# Nanobody design against a Sphingomonas (2Fe-2S) ferredoxin

Target, the (2Fe-2S) ferredoxin from Sphingomonas: MPSITYIQQDGVAVSADALPLMTLMETALMGGVDGIIGTCGGICSCATCHVWIDPAWADRLEAPNAEEAEMIEGLVHRQPTSRLGCQVALNEALDGLIVRVPPAE

Starting nanobody, numbered sequentially along the chain: EVQLVESGGGLVQAGGSLRLFCAASGFTGRPKFTAWLRQAPGKRREWVALIYREDLIYYADSVKDRFTISRDNAKNTVSLQMNSLKPEDTAIYFCARLYGSSAFLWGQGTQVTVSS

Predicted complex (target, then binder):
């Protein structure tokens, strides 16, 4: 199971193991990460699962699709490494992935 | 609107048992997964039990062999049987459900307090 590290707004790092078939958002919710809410349940209609991918990892993820990219464009705290955590599927290739929790929108 | 409601919490002595229930109202098709999580005062929320679809069950090591998650399809509920309870099991217990590609839902939680 891949292990994911979430760096919270207060600087505290939380590590969580991705259970089978879970996304970055679901793994954060199950791991109790502060600042990731997942209000829309992963249908890509809100920004409550917004994360910044660590730059060392950004090129190892598939690019966001047009729907996700459009949502990201509307975010106040968007960065080049922004993703919606509900759209990032986890697998063993992402073991050690580091993400940062942005401020609330 | 779809809502999850937890119930069955309460005060129990160490070594005792409780059964928690999670009921869904509104449209409740078949969830991708259902989970129980808990949050103790001053601690991070942690998962304790998970049913993925209908045939994969996972438990956190801290509750393995003491807790049992199950579904009741007739009542559209999920339950958590908690045996051999310890003071460190004291927390607010939440149920969560994920439906297909749509909603990740949380309940309001139910308090479990285990006295020594």
């Amino acid at each position: 199971m891949p292990s994911i590290t979430y760096i919270q707004q207060d600087g505290v790092a939380v590590s969580a193991d991705a259970l089978p078939l879970m996304t970055l958002m679901e793994t954060a919710l199950m791991g109790g990460v502060d600042g990731i809410i997942g209000t829309c349940g992963g249908i890509c209609s809100c920004a409550t699962c917004h994360v910044w991918i660590d730059p060392a990892w950004a090129d190892r993820l598939e690019a966001p699709n047009a729907e996700e990219a459009e949502m990201i464009e509307g975010l106040v705290h968007r960065q080049p490494t922004s993703r919606l955590g509900c759209q990032v599927a986890l697998n063993e290739a992402l073991d050690g992935l580091i993400v940062r929790v942005p401020p609330a929108e | 609107e779809v809502q999850l409601v937890e119930s069955g919490g309460g005060l129990v002595q160490a070594g005792g048992s409780l059964r928690l229930f999670c009921a869904a109202s509104g449209f409740t098709g078949r969830p991708k997964f259902t989970a129980w999580l808990r949050q103790a005062p001053g601690k991070r929320r942690e998962w304790v039990a998970l049913i993925y679809r209908e045939d994969l069950i996972y438990y956190a090591d801290s509750v393995k062999d003491r807790f049992t998650i199950s579904r009741d399809n007739a009542k559209n509920t999920v339950s958590l049987q908690m045996n051999s309870l310890k003071p460190e099991d004291t927390a607010i217990y939440f149920c969560a459900r994920l439906y297909g590609s749509s909603a990740f839902l949380w309940g309001q939680g139910t308090q479990v307090t285990v006295s020594s």

All structures and changes in binding described here are computed predictions, and none has been checked by measurement.

## The nanobody's CDR loops

Leu50 in the binder's CDR2 grazes the target's Leu19 and Met30. What does L50D do?

The calculation disfavors it and finds no reliable pose. A carboxylate is probably costly to shield from water beside two nonpolar side chains.

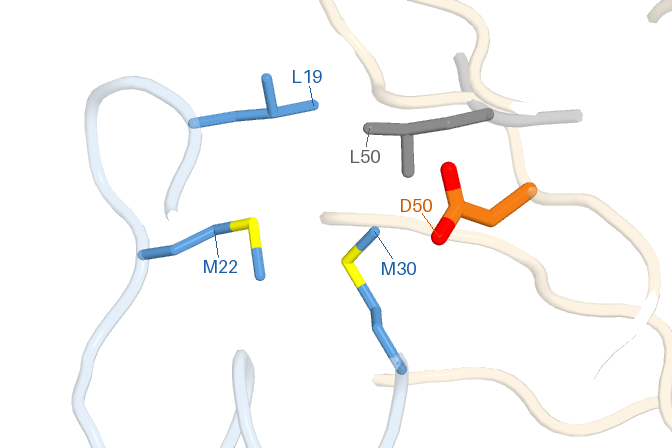
L50D near target Leu19, Met22 and Met30, with the old side chain gray, the new one orange and target residues blue. Only one of the repeated predictions is pictured each time, with dashes for its possible hydrogen bonds; the description keeps to bonds found in a majority of the models.

The binder's Phe33 in CDR1 rests against target Glu26 and Met30, while its Ala103 in CDR3 has no lasting contact. How do F33N and A103H fare together?

The pair is disfavored, and its placement is uncertain. Losing the ring over target Met30 is a plausible cause, though either mutation could be responsible.

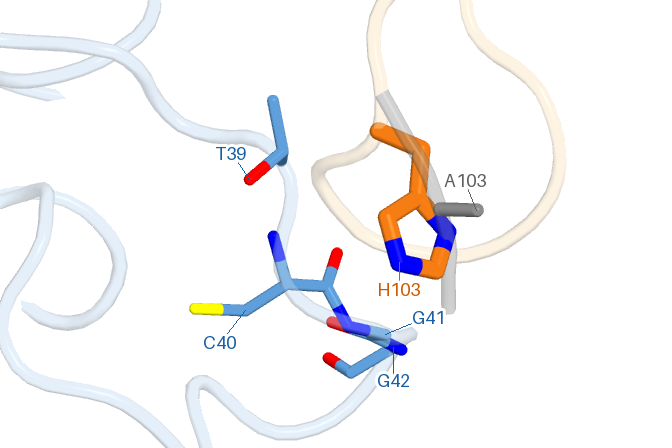
A103H beside target Thr39, Cys40, Gly41 and Gly42.

What if F33H changes that same ring, while S102A alters a CDR3 serine with no stable target partner?

This variant is also disfavored, with no dependable pose. Histidine, like asparagine, may be too small and polar to replace phenylalanine, but S102A could contribute.

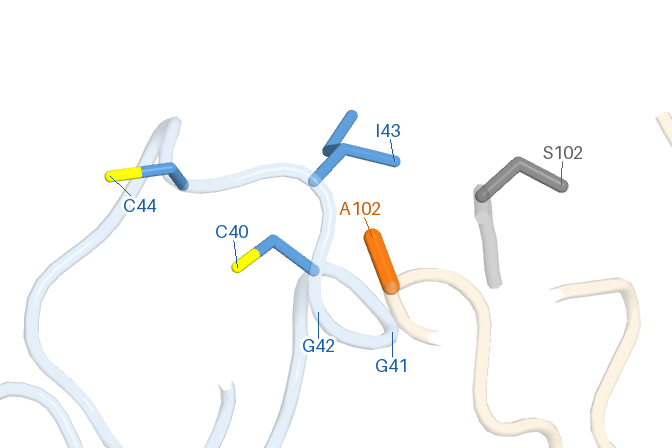
S102A, laid onto the earlier pose, near target residues Cys40 to Cys44.

Lys32 in CDR1 lightly touches target Glu26. What follows from K32W?

The calculation disfavors it and cannot place the binder with confidence. Tryptophan adds bulk and removes a positive charge near an acid, either of which could hurt.

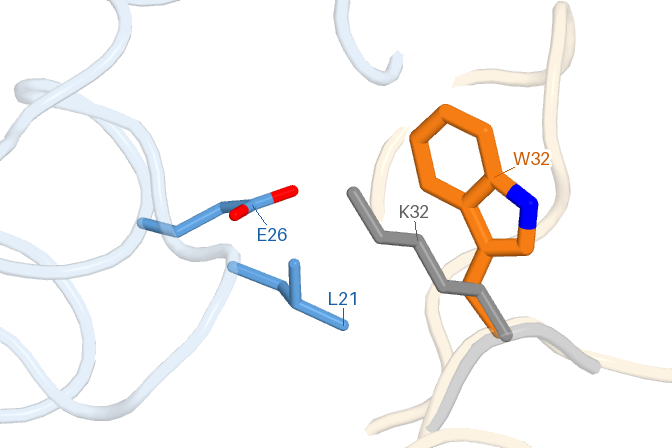
K32W, laid onto the earlier pose, near target Leu21 and Glu26.

Tyr58 in CDR2 lies against target Pro20. How does Y58W compare?

It is disfavored, so the starting sequence remains the working design. No trustworthy pose explains why, although the larger ring may fit the proline less well.

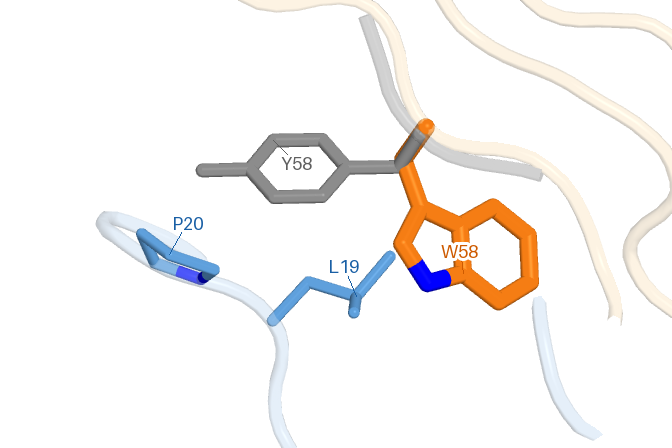
Y58W, laid onto the earlier pose, beside target Leu19 and Pro20.

## CDR3 and the target helix

In CDR3, Leu98 contacts Glu26 on the target helix, and Ala103 has no regular partner. What do L98F and A103S bring?

The calculation favors this variant, which becomes the working design. The pose shifts, and the binder's Phe98 spans target Glu26, Leu29 and Met30. Binder Ser103 brushes target Ile43, and binder Ser102 now meets target Met25. A broad ring plausibly covers the helix's nonpolar face better, though the two mutations are not separated.

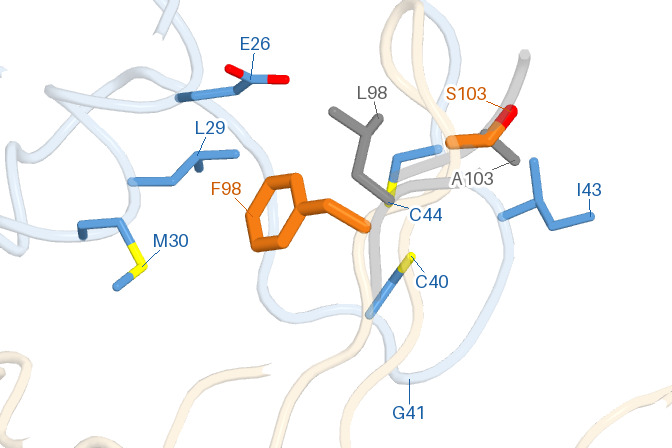
L98F and A103S with target Glu26, Leu29, Met30 and the loop around Ile43.

The binder's Ser101 now skims target Met25 and Cys86, and its Phe104 sits against target Leu29, Gly38 and Cys44. What is the effect of S101N with F104M?

The pair is disfavored. In a shifted pose, binder Asn101 forms a backbone-to-backbone hydrogen bond with target Gly41, and binder Met104 contacts target Leu29 and Met30. However, the binder's Lys32 and Arg45 lose their hydrogen bonds to the target backbone at Leu21 and Leu29, respectively, and Arg45 leaves target Gly32. These losses may outweigh the gains.

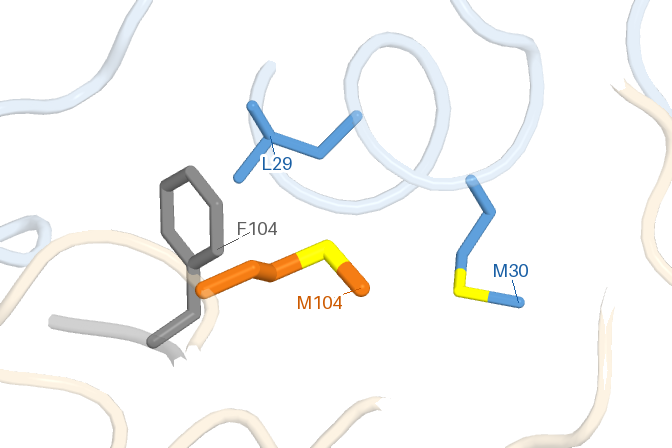
F104M near target Leu29 and Met30, with the old binder laid onto the new pose.

The binder's Ala35 sits against target Met30, and its Leu105 against target Gly42. How does A35W with L105T turn out?

The calculation strongly disfavors it, and no clear pose emerges. Tryptophan probably cannot fit where a methyl group meets the helix, although L105T may also cost packing.

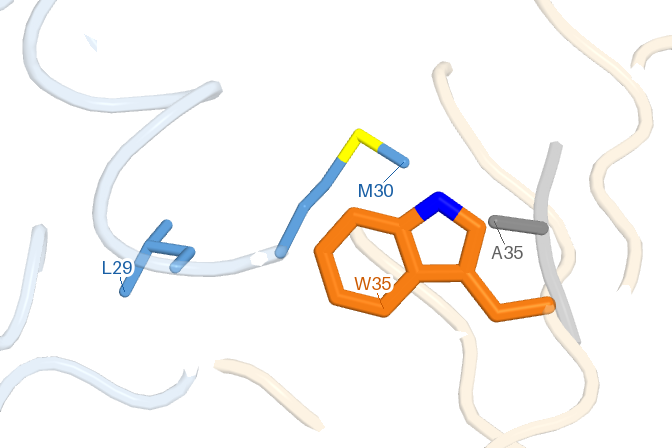
A35W beside target Leu29 and Met30.

## CDR2, CDR3 and the target loops

Tyr52 in CDR2 leans on target Leu21. What happens with Y52Q?

It is favored and joins the working design. Binder Gln52 hydrogen-bonds to the backbone of target Pro20. That bond may compensate for the packing lost between binder Phe33 and target Met30, and between binder Leu50 and target Leu19.

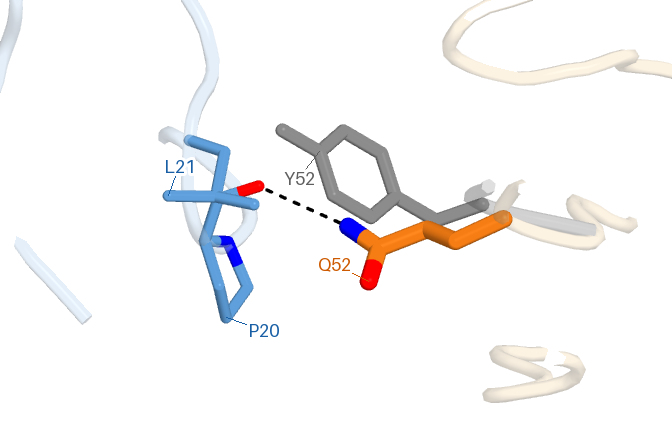
Y52Q beside target Pro20 and Leu21.

The binder's Phe104 now lies against target Met25, Leu29 and Gly38. How does F104N fare?

The calculation favors it, and it is carried forward. Binder Asn104 makes a backbone hydrogen bond with target Thr39. A small polar residue may suit this glycine-rich loop, with its accessible backbone, better than a large nonpolar one.

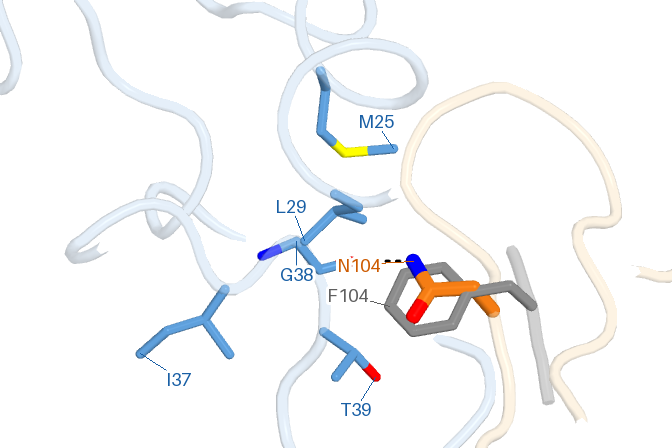
F104N with target Met25, Leu29, Gly38 and Thr39.

The binder's Tyr58 covers target Leu19 and Pro20, while its Gly100 just reaches target Glu26. What do Y58W and G100I do together?

They are strongly disfavored, leaving the pose unresolved. Y58W alone is disfavored in the starting design, and a branched isoleucine may add strain where glycine lets CDR3 bend. Because the backgrounds differ, its share is uncertain.

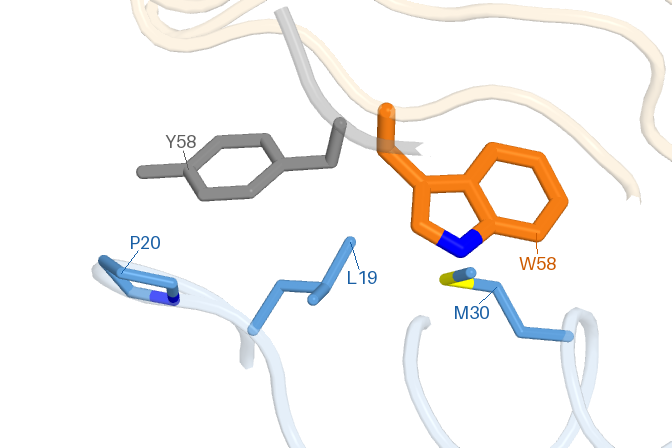
Y58W with target Leu19, Pro20 and Met30.

The binder's Phe98 covers target Glu26, Leu29 and Met30, and its Ser103 grazes target Cys44. What comes of F98Y with S103T?

The calculation strongly disfavors the pair and gives no reliable placement. The added hydroxyl may be buried against nonpolar helix residues, or threonine's extra methyl may crowd the target loop.

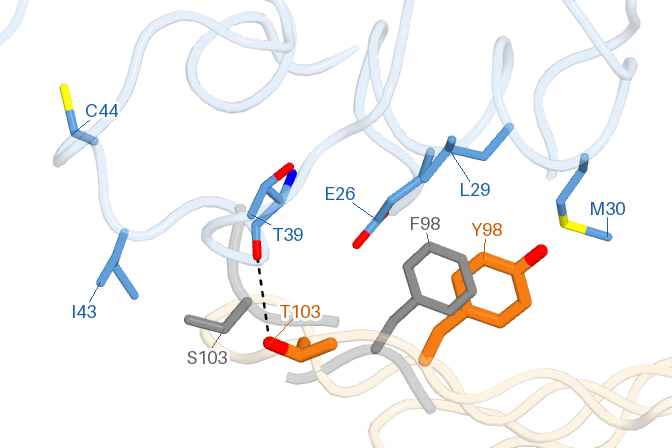
F98Y and S103T with target Glu26, Leu29, Met30 and the loop around Cys44.

The binder's Gln52 bonds to the backbone of target Pro20, and its Gly100 is in marginal contact with target Glu26. How does Q52Y with G100D compare?

This variant is favored and becomes the working design. In a shifted pose, binder Tyr52 both hydrogen-bonds to target Pro20's backbone and packs against that residue, while binder Leu50 regains target Leu19. CDR3 gives up contacts with target Gly42, Cys86 and Gln87, and its Asp100 has no steady partner.

Glutamine is preferred to tyrosine in the earlier setting, so the choice at position 52 seems to depend on context. Asp100 might act through the shape of CDR3, but the contacts do not establish its role.

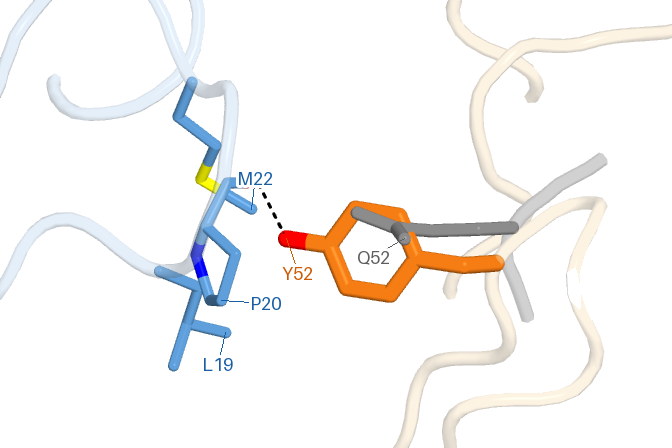
Q52Y beside target Leu19, Pro20 and Met22.

## CDR1 and CDR3 around target Glu26

The binder's Phe33 now nestles against target Met22, Glu26 and Met30. What does F33Q do?

It is strongly disfavored. Binder Gln33 hydrogen-bonds to target Glu26 but leaves both methionines. The binder also loses Lys32's bond to target Leu21, Ala35's contact with target Met30 and Arg44's with target Gly32, although its Tyr52 and Trp106 gain packing. This single mutation suggests that the ring supports the surrounding interface in a way a hydrogen bond cannot.

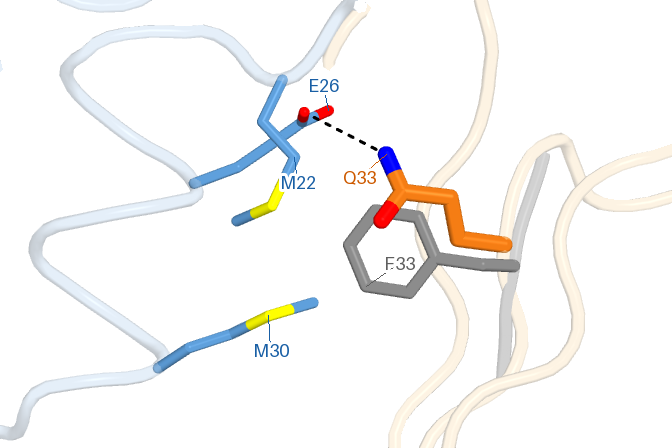
F33Q with target Met22, Glu26 and Met30.

The binder's Ser101 brushes target Gly42 and Ile43, and its Ser102 brushes target Met25, Gly42 and Cys86. What follows from S101D with S102E?

The calculation strongly disfavors them. Binder Asp101 makes only glancing contacts. Binder Glu102 hydrogen-bonds to target Thr23 and packs against target Met25 and Cys86, but lies close to target Glu26, so charge repulsion is a likely cost. The backbone bond between binder Trp47 and target Met30 also disappears, as does binder Tyr52's packing against target Pro20.

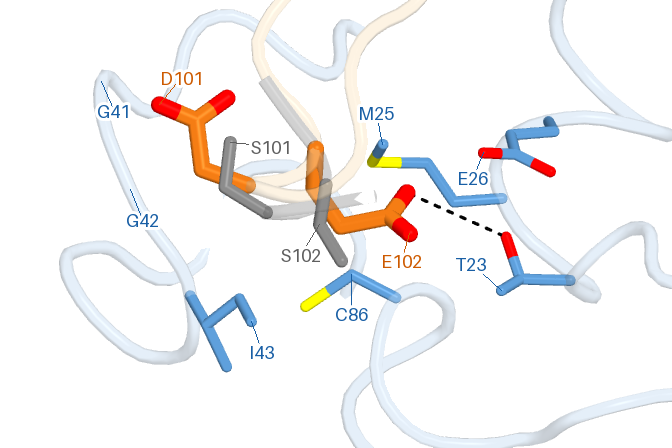
S101D and S102E with target Thr23, Met25, Glu26, Cys86 and the loop around Gly42.

The binder's Lys32 forms a salt bridge with target Glu26 and a hydrogen bond to the backbone of target Leu21. How does K32G fare?

It is strongly disfavored, with no convincing pose. Glycine has no side chain to reach either partner and may also loosen CDR1.

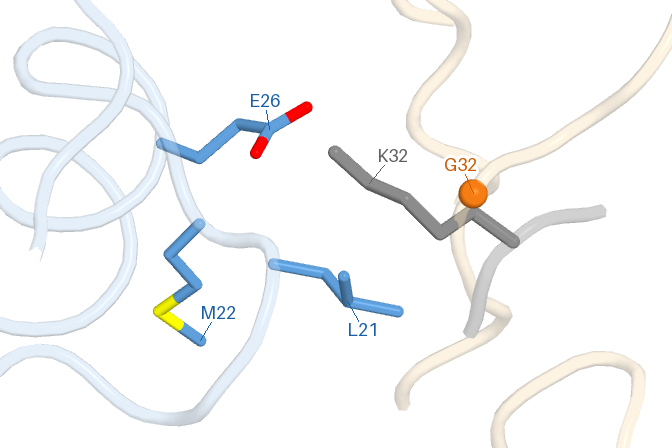
K32G near target Leu21, Met22 and Glu26.

The binder's Phe33 and Phe98 share target Glu26 and Met30, and also reach target Met22 and Leu29, respectively. What results from F33Y with F98L?

The calculation strongly disfavors this variant. Binder Tyr33 keeps target Met22 and bonds to target Pro20's backbone but leaves the helix, while binder Tyr52 loses its hold on that proline. Binder Leu98 falls short of target Leu29. Both mutations plausibly reduce coverage of the helix.

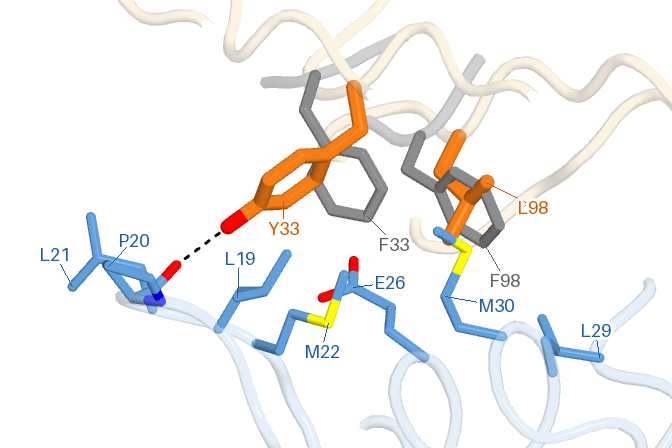
F33Y and F98L with target Pro20, Met22, Glu26, Leu29 and Met30.

The binder's Lys32 holds target Leu21 and Glu26, and its Phe33 contacts target Met22, Glu26 and Met30. What if K32V and F33K move the lysine along by one position?

The move is disfavored. Binder Lys33 takes over the salt bridge and backbone hydrogen bond and touches target Met22, while binder Val32 has no lasting contact. Position 33 no longer covers target Met30, and binder Phe98 loses target Leu29. The relocated charge and new contacts from binder Tyr52 and Ser102 apparently cannot replace that packing.

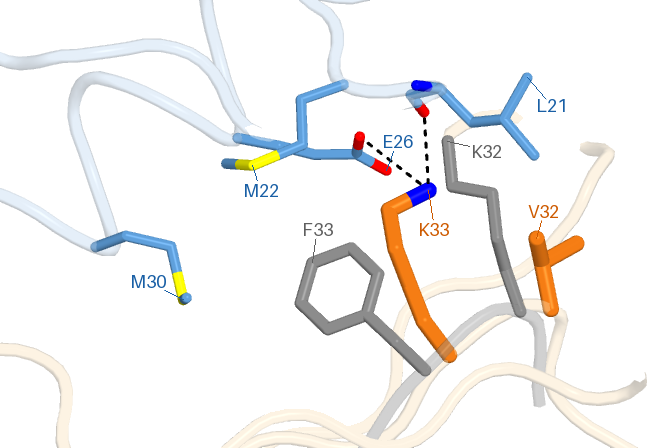
K32V and F33K with target Leu21, Met22, Glu26 and Met30.

## The whole interface

The best design carries L98F, G100D, A103S and F104N, with position 52 back at tyrosine. The calculation strongly favors it over the start and models its interface with confidence.

Final nanobody: EVQLVESGGGLVQAGGSLRLFCAASGFTGRPKFTAWLRQAPGKRREWVALIYREDLIYYADSVKDRFTISRDNAKNTVSLQMNSLKPEDTAIYFCARFYDSSSNLWGQGTQVTVSS

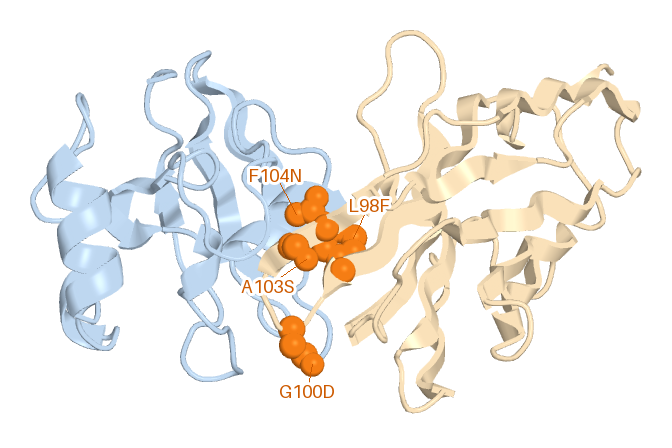
The final complex, with the target pale blue, the binder pale orange and side chains that differ from the start as orange spheres.

The predictions favor nonpolar cover for the target helix around Leu29 and Met30. The binder supplies it with phenylalanines at 33 and 98, a small Ala35, and framework Leu37 and Trp47. Beside that patch, they favor a lysine at binder position 32, which pairs with target Glu26 and bonds to the backbone of target Leu21.

Against the target's Leu19 and Pro20, the favored binder residues are Leu50, Tyr58 and a hydrogen-bond donor at 52. A small polar Asn104 on the binder meets the backbone of target Gly38. Framework Arg44 and Arg45 add contacts around target Gly32, though neither is varied.

The predictions argue against polar replacements for binder Phe33, removal of Lys32, an acid at 50 and tryptophan at 58. Less certainly, because the evidence comes from paired mutations, they also discourage bulk at 35 or 100, tyrosine at 98, and an acid at 102 close to target Glu26.